# Nanobody design against a Spirosoma telluris gliding motility-associated protein

Target, a gliding motility-associated C-terminal domain-containing protein (possibly a single domain of it): MLNLCEPRVNVPDAFTPNNDGVNDVLQIFTAYISDYEFRIYNRWGEVIFASDNPEQKWDGTYHGSTYPSMLYPYIITYKSESFPERSRVVKRGSVLLIR

Starting nanobody (VHH): EVQLVESGGGLVQAGGSLRLSCAASGFDGRSHNPTWYRQAPGKEREWVAAITVVIMKYYADSVKGRFTISRDNSKNTVYLQMNSLKPEDTAVYYCNVLRRELQRTPIYYWGQGTQVTVSS

Predicted structure:
């Protein structure tokens, strides 16, 4: 029985990339997923972070530029590893970057 | 269409208090993280406070302990209670909601702003 293998994606609601050793990167927590895609957008709608690897973390920069304290929208898509017959999931949210 | 109306600004002496309101319409408020920003003349717009869908509240260091964000989802309204105001809090205050479209790049929505002036 595979009911305990439900796909999970948890995005922290905030992180603090201020180099104090605490929550300096945005880390996504996942279980039982495949075909992961994660994108973060700026206030102009441009993609400023993109990853297909849940272990890749975002430090609040893009091409060497730091991004200010702001609410940044994201979109994550994924499939269930344990239930491949299920449709791809689209999860929308936002993360607060605090400096 | 999304509409945001800030109100509650004004002139107040240092040490005083103001309560800002941001009334939102034209969208489902359950999915948005309302956020307050401010912009003083000649400065960049800066983040002040946010409240998330999971009811966590976050504040910029410069306002911690003095400002309180809250919301009333039944009225689609967000509040910013500002206590112990300082002249450096003088700015136009903007509320923002992030509309999350299922099939589109997310879009920021801004209000017109409300002026807060703190005299010394």
């Amino acid at each position: 029985m595979l009911n305990l293998c439900e796909p999970r994606v948890n995005v922290p609601d905030a992180f603090t990339p201020n180099n104090d050793g605490v929550n300096d990167v945005l880390q996504i927590f996942t279980a039982y997923i495949s075909d992961y895609e994660f994108r973060i957008y700026n206030r102009w709608g441009e993609v400023i972070f993109a990853s297909d690897n849940p272990e890749q973390k975002w430090d609040g920069t893009y091409h060497g530029s730091t991004y200010p304290s702001m609410l940044y929208p994201y979109i994550i898509t994924y499939k269930s590893e344990s239930f491949p017959e299920r449709s791809r999931v689209v999860k929308r949210g936002s993360v607060l970057l605090i400096r | 269409e999304v509409q945001l109306v800030e109100s509650g600004g004004g002139l107040v002496q240092a040490g005083g208090s103001l309560r800002l309101s941001c009334a939102a319409s034209g969208f489902d408020g359950r999915s948005h993280n309302p956020t307050w920003y401010r912009q003083a003349p000649g400065k960049e717009r800066e983040w002040v406070a946010a409240i998330t869908v999971v009811i966590m509240k976050y504040y910029a260091d410069s306002v911690k302990g003095r400002f309180t964000i809250s919301r009333d989802n039944s009225k689609n309204t967000v509040y910013l209670q500002m206590n112990s105001l300082k002249p450096e809090d003088t700015a136009v205050y903007y509320c923002n909601v992030l509309r999350r479209e299922l099939q589109r790049t997310p879009i920021y929505y801004w209000g017109q702003g409300t002026q807060v002036t703190v005299s010394s």

The site lay on target strands carrying Y41, S69, M70, L71, P73, I75, R92, G93, S94 and L96, and on loops carrying D13, A14, N42, R43, G45 and I98. Initially, the binder's CDR2 and framework W47 covered the area around target L96, while CDR3 lay across target P73 and reached R43 and R92.

All structures were modelled, and every binding outcome was a prediction from those models, not a measurement. Numbering is sequential along each chain, with no antibody scheme. Each step mutated the baseline, the best binder so far.

Step 1. Y58F was set against the baseline, and its predicted binding was weaker. In CDR2, binder Y58 had hydrogen-bonded to target D13 and packed on A14, L96 and I98. Phenylalanine kept the ring but gave no reliable pose, suggesting that the hydroxyl mattered.

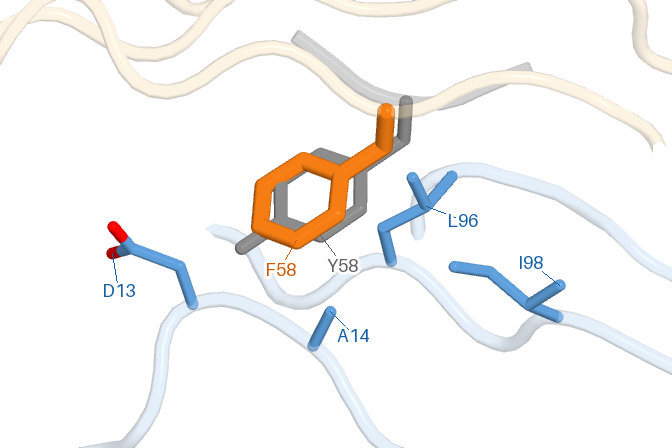
Y58F beside target D13, A14, L96 and I98, with the old side chain gray, the new one orange and target residues blue. Here and below, any dashes link polar atoms that lie close in one sampled model; the text follows the consensus of the predictions, so the two can differ.

Step 2. Y58L performed worse than the baseline in the prediction, and the complex could not be modelled with confidence. Leucine was hydrophobic enough for target L96 and I98, but lacked both the flat ring and a hydrogen-bond donor for D13.

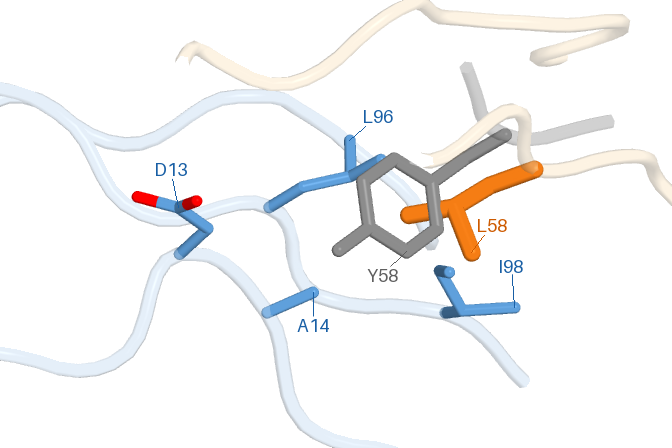
Y58L with target D13, A14, L96 and I98.

Step 3. With P106V, binding was expected to decrease. This CDR3 proline had packed against target Y41 and P73. Valine left the binder without a dependable placement, perhaps because it gave up proline's rigidity without adding much reach.

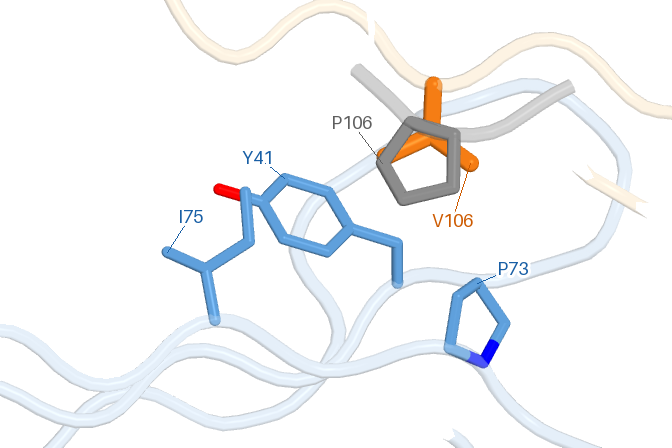
P106V near target Y41, P73 and I75.

Step 4. The CDR3 variant L102E+I107D+Y108S was predicted to bind more weakly, and its pose was uncertain. Binder L102 had only grazed target R92, and I107 had no steady contact. Y108 had packed on target R43, M70 and P73 and hydrogen-bonded to the L71 backbone. Its loss was a plausible cause, though the mutations were not separated.

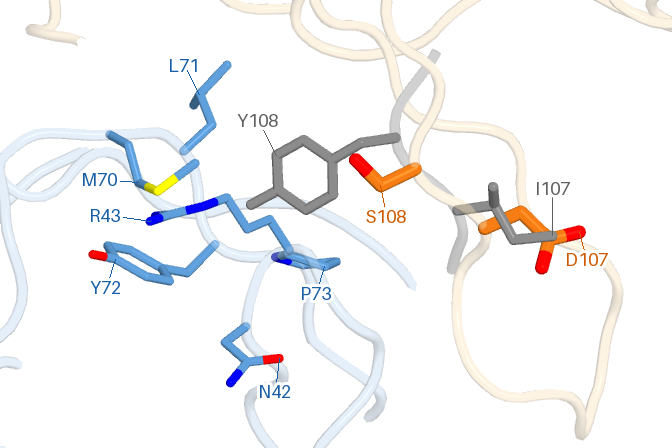
Y108S and I107D near target R43, M70, L71 and P73.

Step 5. Y58R+R100E+L102R was evaluated and computed to bind less well, with no trustworthy pose. R100E removed a positive charge beside target R92, but L102R added one nearby, and Y58R gave up the ring on target L96 and I98. Any benefit from the glutamate could have been masked.

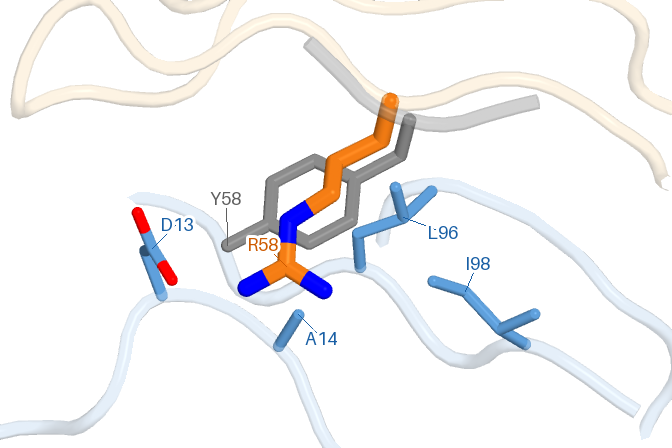
Y58R with target D13, A14, L96 and I98.

Step 6. For L98E, the predicted effect on binding was destabilizing. Binder L98, in CDR3, had rested on target P73. The variant could not be placed reliably, and a carboxylate was probably costly to bury against that nonpolar ring.

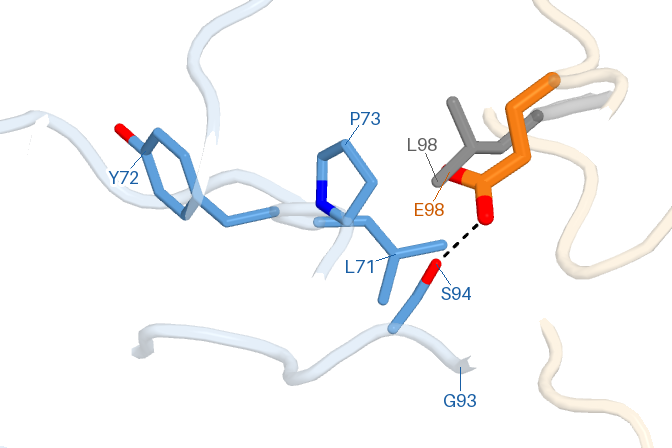
L98E near target L71, P73 and G93.

Step 7. E101Y was compared with the baseline, and its modelled binding was inferior, with an uncertain pose. This CDR3 glutamate had only brushed target R92, so the contacts did not explain the result. Losing a negative charge near that arginine may have contributed.

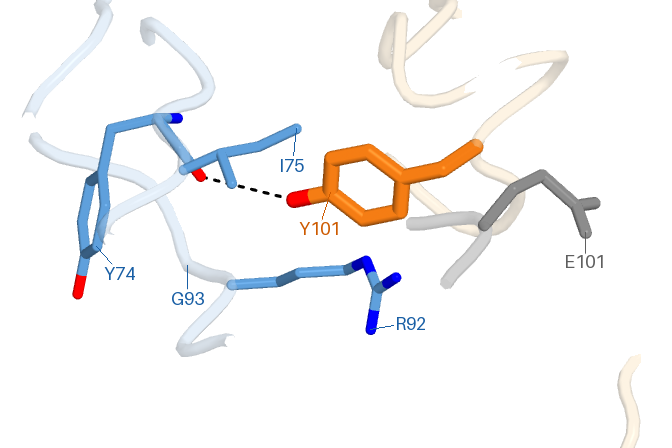
E101Y near target Y74, I75, R92 and G93.

Step 8. Against the target, Y58T was predicted to perform worse, and no convincing complex emerged. Threonine retained a hydroxyl, but was probably too short to reach target D13 or cover L96 and I98. The starting design remained the baseline.

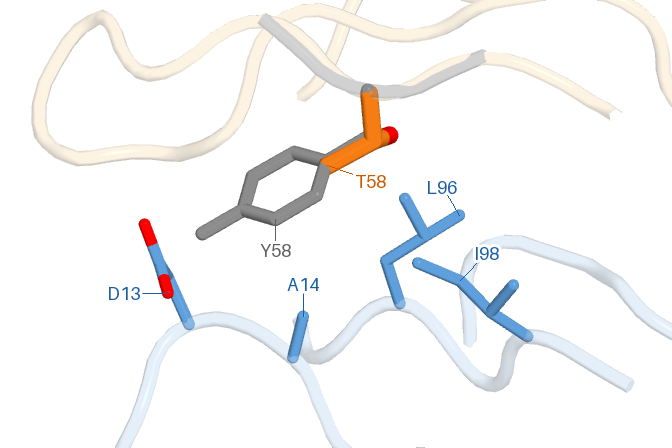
Y58T laid onto the earlier design's pose, with target D13, A14, L96 and I98.

Step 9. Once R100D was introduced, binding was expected to increase. Binder R100, in CDR3, had packed on target R92, bringing two positive charges together. Aspartate kept the packing without forming a salt bridge, so relief of repulsion was the likely benefit. Binder V54 also gained contact with target D13. R100D was carried forward.

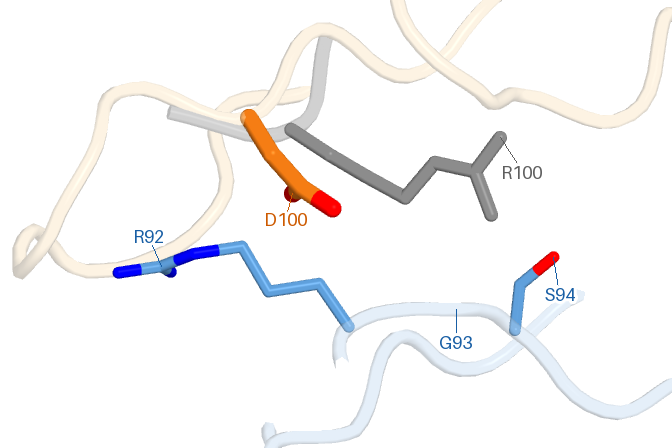
R100D beside target R92, G93 and S94.

Step 10. All told, T52F was predicted to bind more strongly. In CDR2, threonine had by then both packed on and hydrogen-bonded to target D13. Phenylalanine lost that bond but kept the packing and reached target L71 and L96, while binder V54 lost its D13 contact. Covering the two leucines apparently outweighed these losses, and T52F joined the baseline.

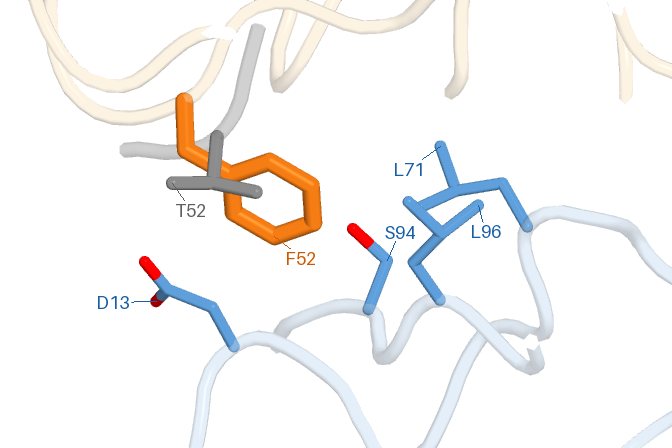
T52F with target D13, L71, S94 and L96.

Step 11. Y108T was evaluated, and its computed binding was weaker than the baseline's. Threonine only grazed target R43, losing tyrosine's packing on M70 and P73 and its bond to the L71 backbone. It seemed to offer nothing in exchange.

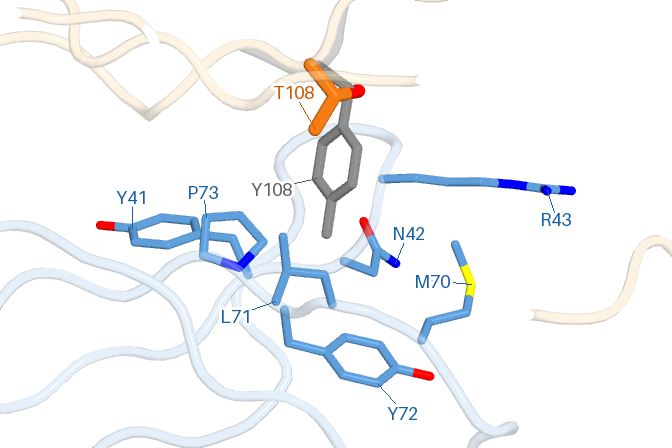
Y108T near target R43, M70, L71 and P73.

Step 12. The prediction for T35I was strongly destabilizing for binding, with no credible pose. Binder T35, in CDR1, had made only marginal contact with target L71, which did not explain so large a drop. There may have been no room for a larger side chain.

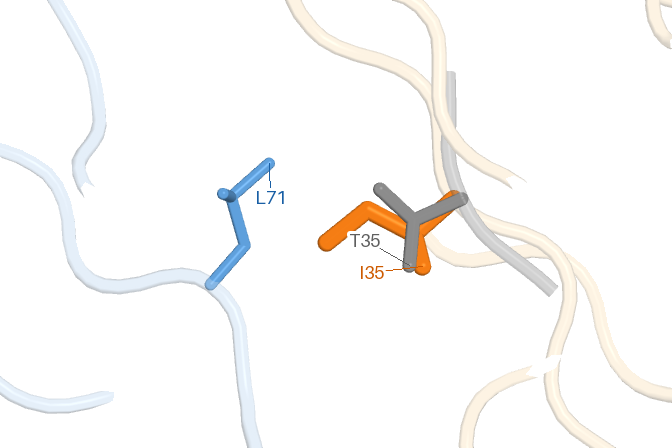
T35I beside target L71.

Step 13. N33L+F52Y+L98I was set against the baseline, and its predicted binding was far weaker, with no reliable placement. N33L, in CDR1, removed the group that hydrogen-bonded to target S94. F52Y added a hydroxyl to the ring on target L71 and L96, and L98I moved a branch point beside target P73. None could be blamed individually.

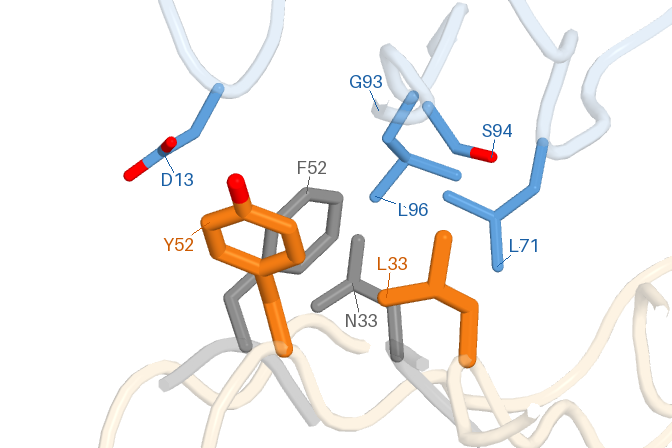
F52Y and N33L near target D13, L71, S94 and L96.

Step 14. Y108L performed worse than the baseline in the model. Leucine kept the packing on target P73 but lost R43, M70 and the L71 backbone bond. A new contact between binder L98 and target G93 did not compensate. Hydrophobic bulk alone appeared insufficient at 108.

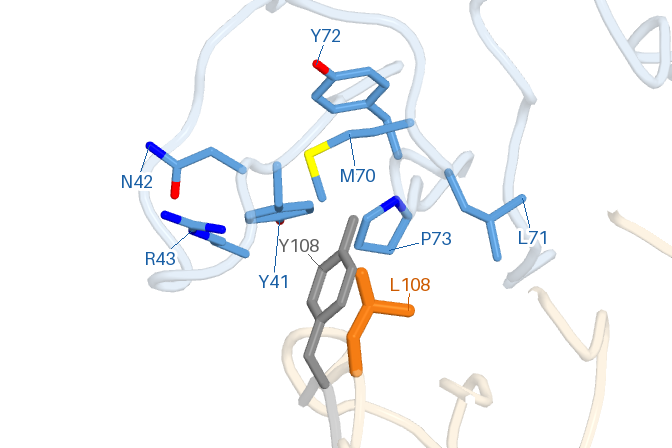
Y108L near target R43, M70, L71 and P73.

Step 15. With R104G+P106F+Y108D, binding was expected to rise. Glycine kept the backbone hydrogen bond from binder position 104 to target R92 while removing a positive charge. F106 retained target Y41 and P73, left I75, and added R43 and G45. D108 traded tyrosine's contacts for a salt bridge to target R43, which also gained hydrogen bonds from binder Y37 and N96. This polar network may have repaid the loss of tyrosine as threonine and leucine had not, but no mutation was isolated. All three were carried forward.

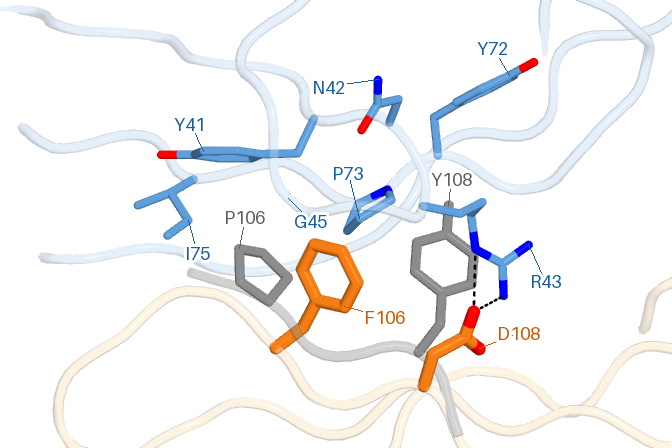
P106F and Y108D with target Y41, R43, G45, P73 and I75.

Step 16. N33G was predicted to bind much more weakly. Binder N33 now only skimmed target L71 and S94, and glycine made no steady contact. Elsewhere, binder Y37 lost its bond to target R43 and F106 left target Y41, although binder D100 gained a salt bridge to target R92. Asparagine may have supported the binding geometry indirectly.

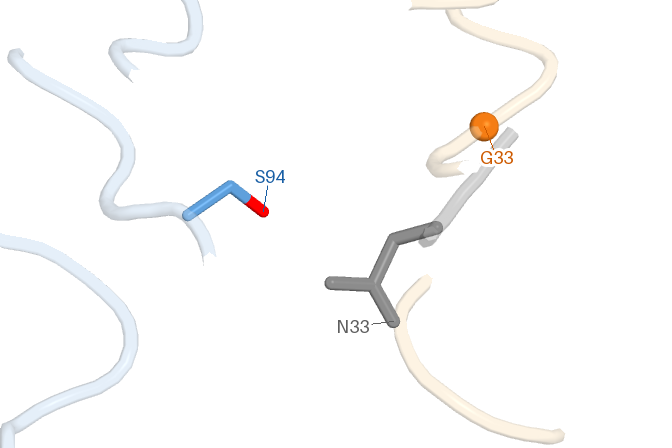
N33G beside target S94.

Step 17. N96Y was evaluated and computed to bind far less well. Binder N96, at the base of CDR3, had hydrogen-bonded to target R43. Tyrosine made no steady contact, and binder Y37 and D108 lost their bonds to R43 too, suggesting that its bulk disrupted the network. A salt bridge between binder D100 and target R92 again failed to compensate.

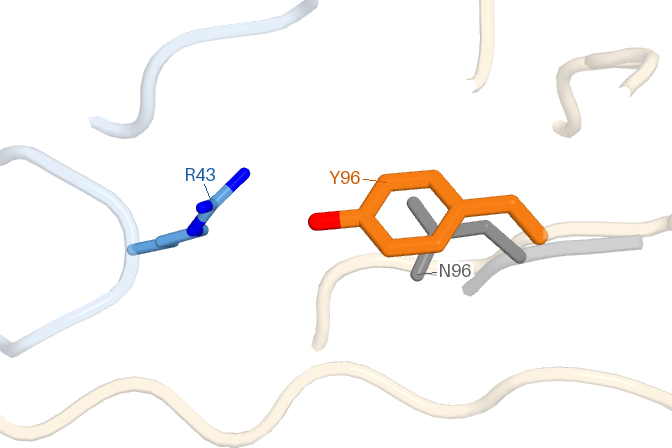
N96Y beside target R43.

Step 18. For Y58I+L102I+T105V, the predicted effect was severely destabilizing, and the pose was unresolved. Binder L102 had hardly met target R92, while T105 had packed on target Y41 and bonded to R92 through its backbone, which valine could in principle preserve. Losing Y58's ring and its bond to target D13 was the likeliest cause, given the earlier single mutations, but was not isolated here.

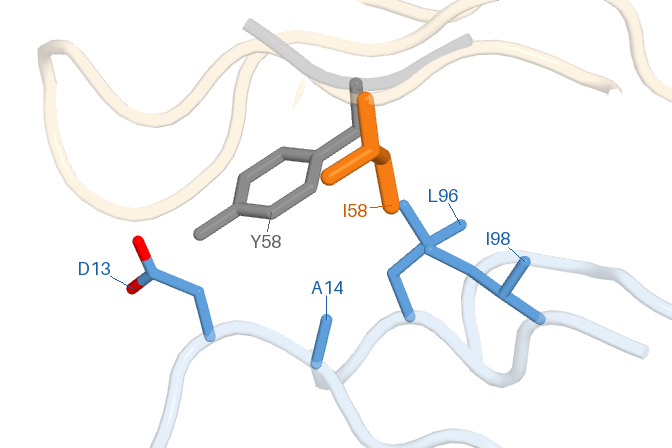
Y58I laid onto the earlier design's pose, with target D13, A14, L96 and I98.

The best design overall came from step 15 and carried T52F+R100D+R104G+P106F+Y108D. Its predicted binding was far better than the starting design's, with moderate confidence in the interface.

Final sequence: EVQLVESGGGLVQAGGSLRLSCAASGFDGRSHNPTWYRQAPGKEREWVAAIFVVIMKYYADSVKGRFTISRDNSKNTVYLQMNSLKPEDTAVYYCNVLRDELQGTFIDYWGQGTQVTVSS

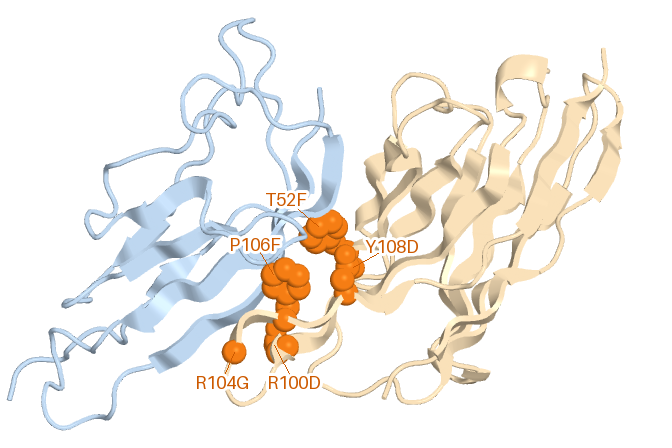
The whole final complex, with the target pale blue, the binder pale orange and side chains that differ from the start as orange spheres.

The predictions favored aromatic cover for the target's hydrophobic strands: binder W47 and Y58 on target L96 and I98, F52 on target L71 and L96, and Y37 on target M70. Position 58 appeared to need both ring and hydroxyl, the latter for target D13. Around target P73 and Y41, the best model used nonpolar binder L98 and F106.

At the target's arginines, the predictions favored acidic or neutral polar partners. Target R43 was held by binder Y37, N96 and D108, while target R92 met binder D100 and the backbones of G104 and T105. Changes to avoid were a positive charge at binder position 100, a carboxylate at 98, valine at 106, threonine or leucine at 108, extra bulk at 35 or 96, and replacement of Y58. Binder N33, T35 and E101 were also best left alone, since single mutations there lowered predicted binding despite their slight contact with the target.